Side-chain preferences of a nanobody against a staphylococcal cyclophilin-like fold protein

A glutamate flanked by tyrosines marked the binding site on the target, a cyclophilin-like fold protein from Staphylococcus. The binder was a 126-residue nanobody. All structures and effects on binding were computed, and none was measured.

Target sequence: MELTMKEINNNEKYHNFSQNFSTNPQFMKQINKGDIMLYQDNCLVIFYKDFKTNIKYTPIGKINNMENLGIINHSSEITVSFKI

Starting nanobody: QVQLQESGGGLVAAGGSLRLSCAASGNVRGIIKMGWYRQAPGKERELVASIDLYERITYADSVKGRFTISRDNAKNTVYLAMASLKPEDTAVYYCAAYTGYADPDDWDEAEEKIYWGQGTQVTVSS

A model of the two together, with the target as the first chain:
């Protein structure tokens, strides 16, 4: 699956799906580089910086080799491929 | 502290159009949603439209198809394009910014969760 991911906040890329997913929203407090989160029920978010947040997300997963991905802070859009 | 500056209200004939603007300044990094509410005399303040930090949009049923909310991220500004206006749309329109839950350990966490603009009057004549 390929997703076009938009930039926001200089911290994260996001993609809004047209379908809804099951959620378990949690107060994350700390976001770490490589975290993959679901915002509400259809917005997938990939974070590329460490920071504190008061926003609830459903944890989905983590990218382990984020430093090697070449994701840059100045890109407005990227395409991310997921193997399912 | 978030400051909201509204503009674009006024008097317009039924069927006409207006475009409201709301520019946010101050500690804008914590804003997770912005939107427009309205309050007619003797009525409760109601949501008109909102747009969140991931560009998710909500409209009140009464304005769907006639109003369009949009955001200019570079300017921290939201717009409400209002078309096919009806006398029932007459109200004070308020910009709102939602910053989420209370800040953690930082000394700027004392802010309320939601900030309001001063309001701008929209009057639609029949």
């Amino acid at each position: 699956m390929e997703l076009t991911m938009k930039e926001i906040n200089n911290n994260e890329k996001y993609h809004n799906f047209s379908q809804n997913f099951s959620t378990n929203p949690q107060f994350m407090k700390q976001i770490n580089k490589g975290d993959i989160m679901l915002y509400q029920d259809n917005c997938l978010v990939i974070f590329y910086k460490d920071f504190k947040t008061n926003i609830k997300y459903t944890p989905i997963g983590k990218i382990n080799n984020m430093e090697n991905l070449g994701i840059i802070n100045h890109s407005s859009e990227i395409t991310v491929s997921f193997k399912i | 502290q978030v400051q909201l500056q509204e503009s674009g209200g006024g008097l317009v004939a039924a069927g006409g159009s207006l475009r409201l603007s709301c520019a946010a300044s101050g500690n804008v990094r914590g804003i997770i949603k912005m939107g427009w509410y309205r309050q007619a005399p003797g009525k409760e303040r109601e949501l008109v439209a909102s747009i969140d930090l991931y560009e998710r949009i909500t409209y009140a049923d009464s304005v769907k198809g006639r109003f369009t909310i949009s955001r200019d991220n570079a300017k921290n500004t939201v717009y409400l394009a209002m078309a096919s206006l009806k006398p029932e749309d007459t109200a004070v329109y308020y910009c709102a910014a939602y910053t989420g839950y209370a800040d953690p350990d930082d000394w700027d966490e004392a802010e309320e969760k939601i900030y309001w603009g001063q309001g701008t009057q929209v009057t639609v004549s029949s």

Numbering ran sequentially along each chain, without an antibody scheme. At the start, binder Y54 in CDR2 packed against target I8, E12, Y14, Y39, C43, V45 and Y57, hydrogen bonding to E12, Y57 and, through backbone, N16. Binder I32 in CDR1 met target I55, and binder Y101 in CDR3 met target F27 and N54. Each variant carried edits to the parent, the best binder up to that point.

The variant carrying P104L roughly matched the parent in predicted binding. In CDR3, proline had only grazed target N54, whereas leucine packed against T53 and N54. Packing lost at binder R56 and Y101 may have offset this, and the parent was retained.

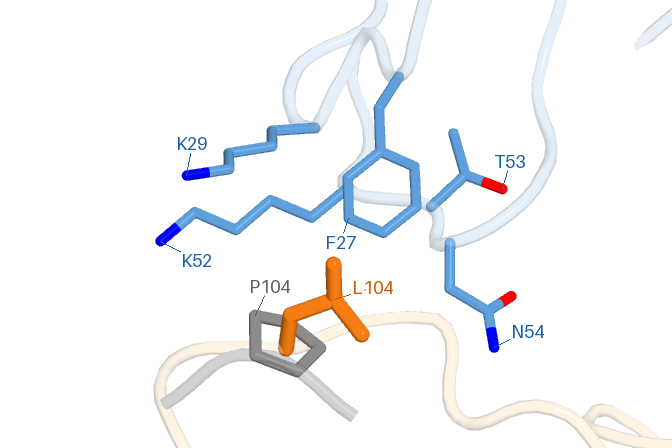
P104L near target T53 and N54, with the old side chain gray, the new one orange and target residues blue. These views use one predicted model apiece and draw its polar contacts as dashes; the text follows the consensus of the predictions, so the two can differ.

With the parent as the baseline, L53I with Y54M sharply lowered predicted affinity, leaving no reliable pose. Binder L53 had made little contact, so the likelier cause was methionine's lack of the ring and hydroxyl that had engaged the target pocket.

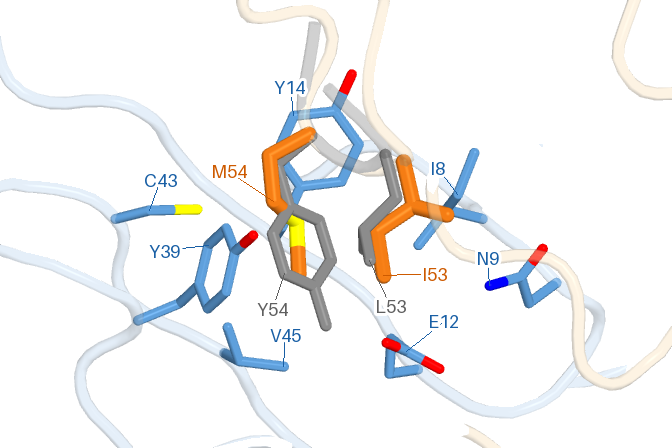
Y54M and L53I near target I8, E12, Y14 and Y39.

The computed verdict on Y54K with P104S was greatly reduced binding. No credible complex emerged. Binder P104 had been peripheral, while lysine at 54 would have brought a flexible, charged chain among the target's aromatic and aliphatic residues.

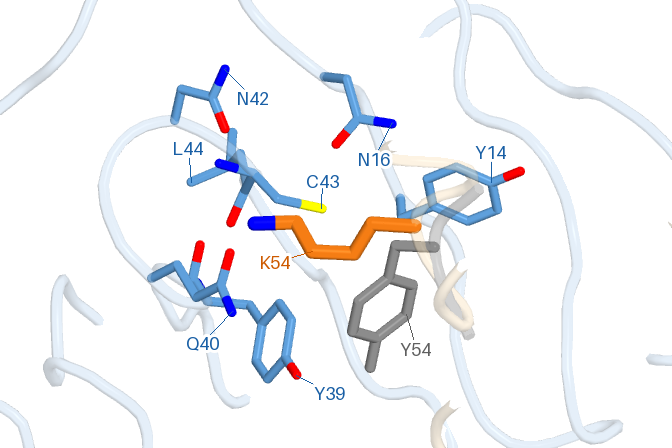
Y54K, overlaid on the parent's pose, near target Y14, Y39 and C43.

With R56K, the binder was predicted to bind more avidly, and this variant became the parent. The CDR2 arginine had packed against target N16 and Q40, hydrogen bonded to Q40 and N42, and formed a salt bridge with D41. Lysine kept only the N42 bond, but the pose shifted: binder D52 gained a hydrogen bond and packing with target Y39, and binder E55 packed against target Y14. The smaller side chain may have let CDR2 seat better.

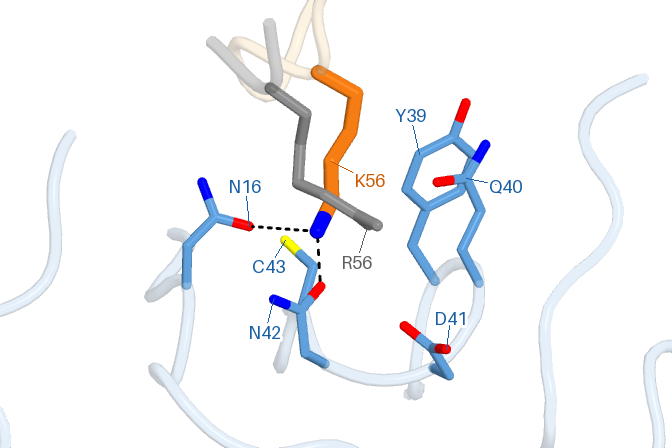
R56K near target N16, Q40, D41 and N42.

E55G, W107P and A110P together produced looser predicted binding. Glycine gave up binder E55's salt bridge to target K6 and its hydrogen bond and packing with Y14, while P107 lost tryptophan's contact with target K52. Position 110 had no steady contact either way. The pose moved, breaking the hydrogen bonds of binder D52 and K56, and the edits were dropped.

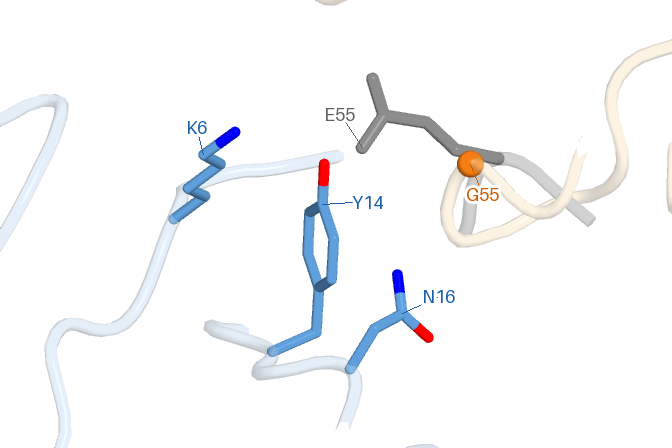
E55G near target K6, Y14 and N16.

With L53I, W107P and E112D installed, the variant proved about equivalent in the model, and the parent stayed. Isoleucine preserved packing on target I55, P107 again lost target K52, and the shorter D112 scarcely reached target N54. This tolerance of W107P suggested that E55G or A110P had caused the preceding loss.

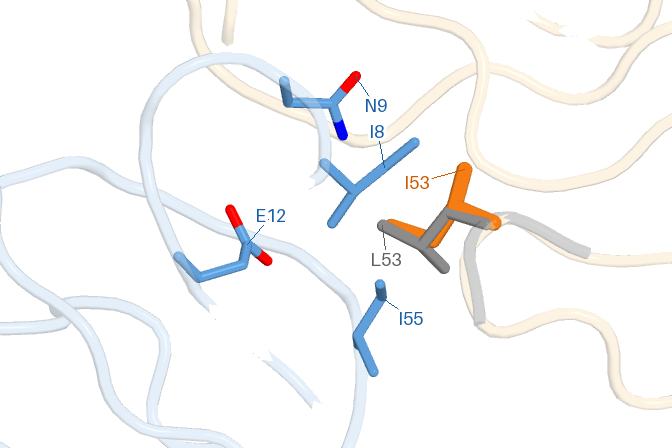
L53I near target I8 and I55.

The variant carrying Y54N alone fell far below the parent in predicted binding and had no dependable pose. Asparagine could form hydrogen bonds, but presumably could neither fill the pocket nor reach target E12 and Y57 as tyrosine had.

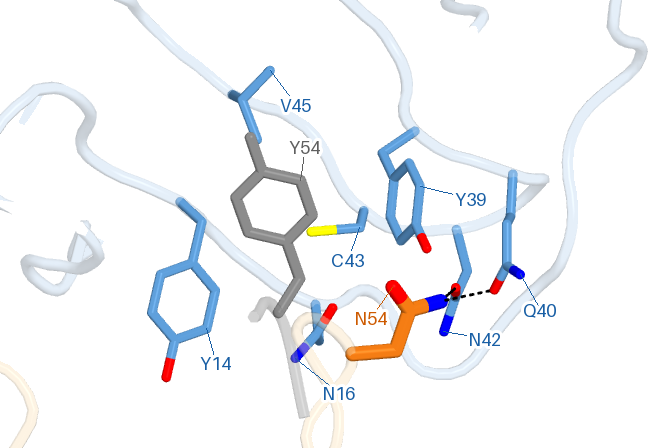
Y54N near target Y14, Y39, C43 and V45.

Relative to the parent, D52I, Y54M and G100R steeply lowered predicted affinity, with no pose established. Besides removing the tyrosine, they removed binder D52's hydrogen-bonding group for target Y39 and added bulk at binder G100, whose backbone had bonded to target N54. Any of the three could have contributed.

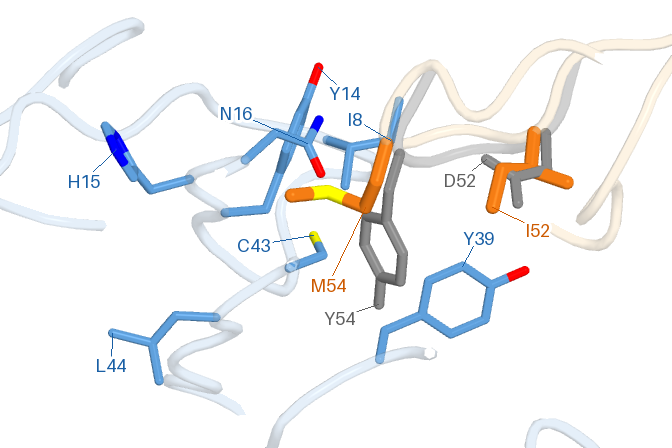
Y54M and D52I, overlaid on the parent's pose, near target I8, Y14 and Y39.

The verdict on D52S, G100D and W107Y was much weaker predicted binding. The complex could not be placed reliably, although binder Y54 remained. Serine may have been too short for target Y39, or aspartate may have disturbed the close backbone approach at position 100. Binder W107, which packed on target K52, had already been replaced without evident cost.

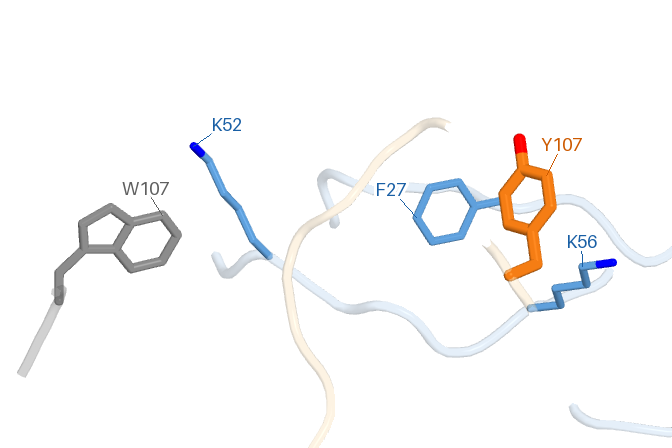
W107Y, overlaid on the parent's pose, near target F27 and K52.

With L53F, K56R and G100S, the binder was expected to bind far less avidly, and its pose was unresolved. Arginine at 56 had been accommodated in the starting design. Suspicion therefore fell on the larger ring beside target I55 or on the loss of glycine beside target N54.

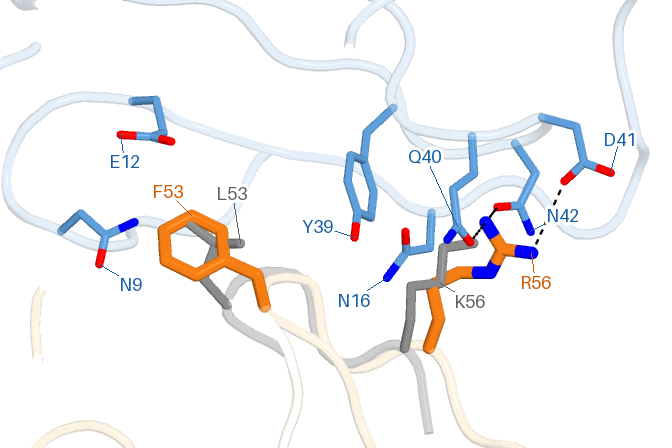
K56R and L53F near target N9, E12, Q40 and N42.

R29K, K56G and Y101F produced far looser computed binding, without a trustworthy pose. Binder R29 in CDR1 had only brushed target N9. However, glycine could not keep lysine's bond to target N42, and phenylalanine lacked the hydroxyl of Y101, which in this parent had bonded to target N9 while packing on N9, F51 and T53. These effects could not be separated.

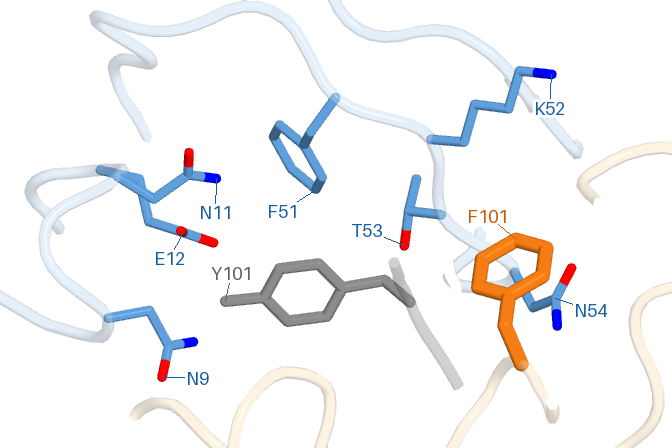
Y101F, overlaid on the parent's pose, near target N9, F51 and T53.

With Y101R and P104D installed, the variant proved a superior binder in the model and became the parent. Arginine gave up target N9 but kept packing on F51 and T53, adding a salt bridge to E12 and a hydrogen bond to Y57. D104 lost proline's packing on target F51 and only skimmed K52. Binder L53 moved from target I55 to I8, and binder G100 and A110 gained backbone hydrogen bonds. The new charge pair was a plausible, though unisolated, source of the gain.

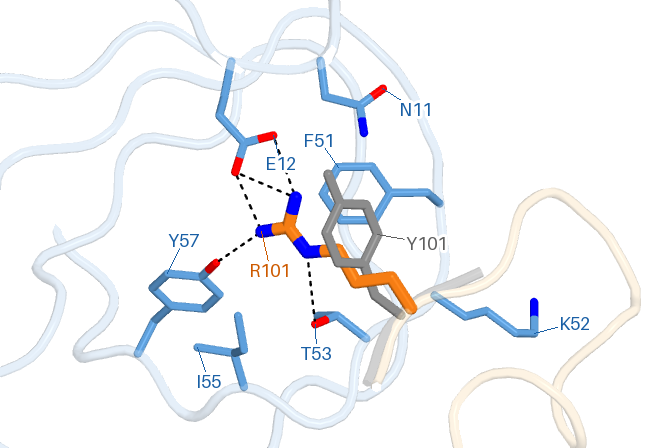
Y101R near target E12, F51, T53 and Y57.

The variant carrying L53F, Y54I and E111S greatly underperformed the parent in predicted binding and yielded no convincing pose. Binder E111 had been marginal at target N54. Branched isoleucine lacked tyrosine's flat ring and hydroxyl, and F53 may have crowded target I8.

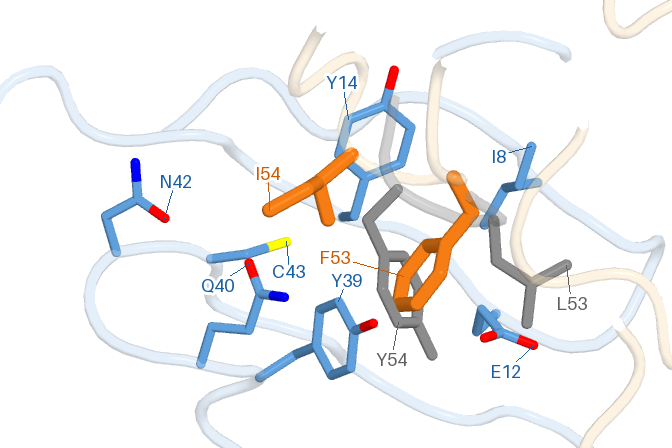
Y54I and L53F near target I8, E12, Y14 and Y39.

Against the parent, Y54D with D104S severely lowered predicted affinity, and the pose became indeterminate. Binder D104 had hardly touched the target, whereas aspartate at 54 would have underfilled the pocket and brought a like charge toward target E12.

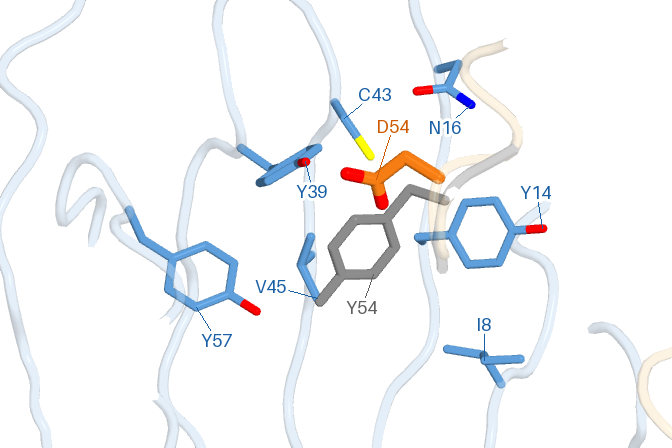
Y54D, overlaid on the parent's pose, near target I8, Y14, Y39 and Y57.

The verdict on R29F, A102E and W107Y was improved predicted binding, and all three were carried forward. Binder R29 had hydrogen bonded to target N9 and N11 but lay near the like-charged K49. Phenylalanine instead packed on N11 and F51, plausibly relieving repulsion. E102 kept alanine's backbone bond to target K52. Y107 traded tryptophan's packing on target F27, K29, K52 and T53 for a backbone hydrogen bond with K52, and binder K56 gained contacts with target N16 and Y39. No edit could be credited alone.

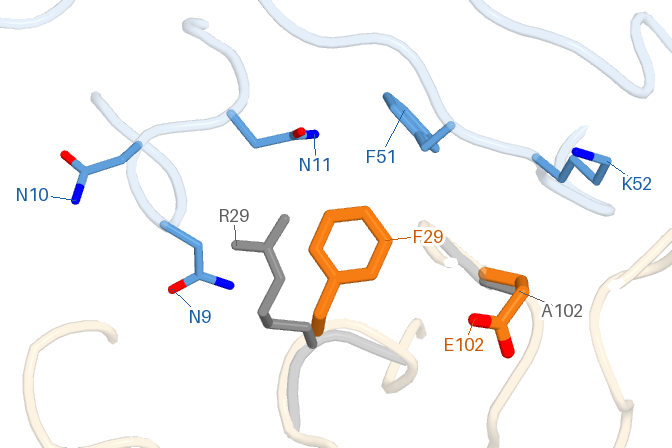
R29F and A102E near target N11, F51 and K52.

With Y54E and E55D, the binder was predicted to bind much less avidly, and no firm pose remained. Glutamate would have put an acid in the pocket beside target E12, while the shorter D55 may have strained to reach target K6 and Y14.

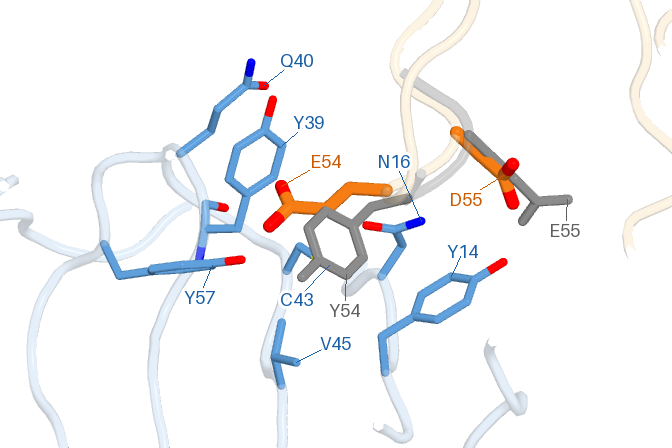
Y54E and E55D, overlaid on the parent's pose, near target Y14, Y39 and Y57.

The best design combined R29F, R56K, Y101R, A102E, P104D and W107Y. It had a confidently modelled interface and far stronger predicted binding than the start.

Final nanobody: QVQLQESGGGLVAAGGSLRLSCAASGNVFGIIKMGWYRQAPGKERELVASIDLYEKITYADSVKGRFTISRDNAKNTVYLAMASLKPEDTAVYYCAAYTGREDDDDYDEAEEKIYWGQGTQVTVSS

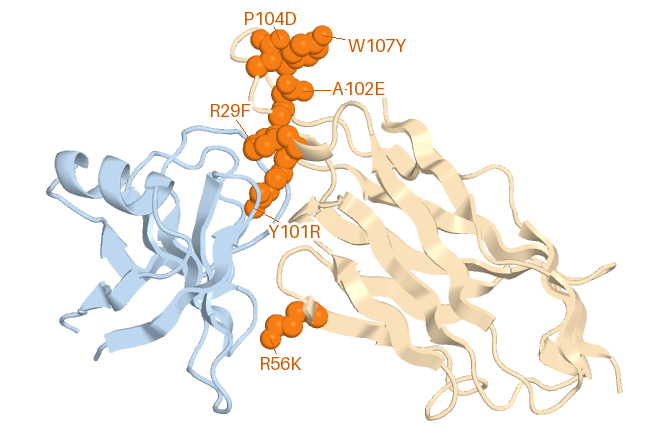
The final complex, with the target pale blue, the binder pale orange and side chains differing from the start as orange spheres.

The predictions favored, above all, tyrosine at binder position 54, filling the hydrophobic pocket and bonding to target E12 and Y57. Around it they favored aspartate at 52 for target Y39, an aliphatic residue at 53, glutamate at 55 for target K6 and Y14, and lysine at 56 for target N42. On the weaker evidence of combined edits, they favored arginine at 101 for target E12, phenylalanine at 29 against target F51, and glycine at 100 in a CDR3 whose backbone bonded to target K52 and N54. Positions 104 and 107 were more permissive. The main thing to avoid was a nonaromatic residue at 54, where other aromatics went untested. Substitutions at 52 or 100, and phenylalanine at 53, were also suspect, though never tried alone.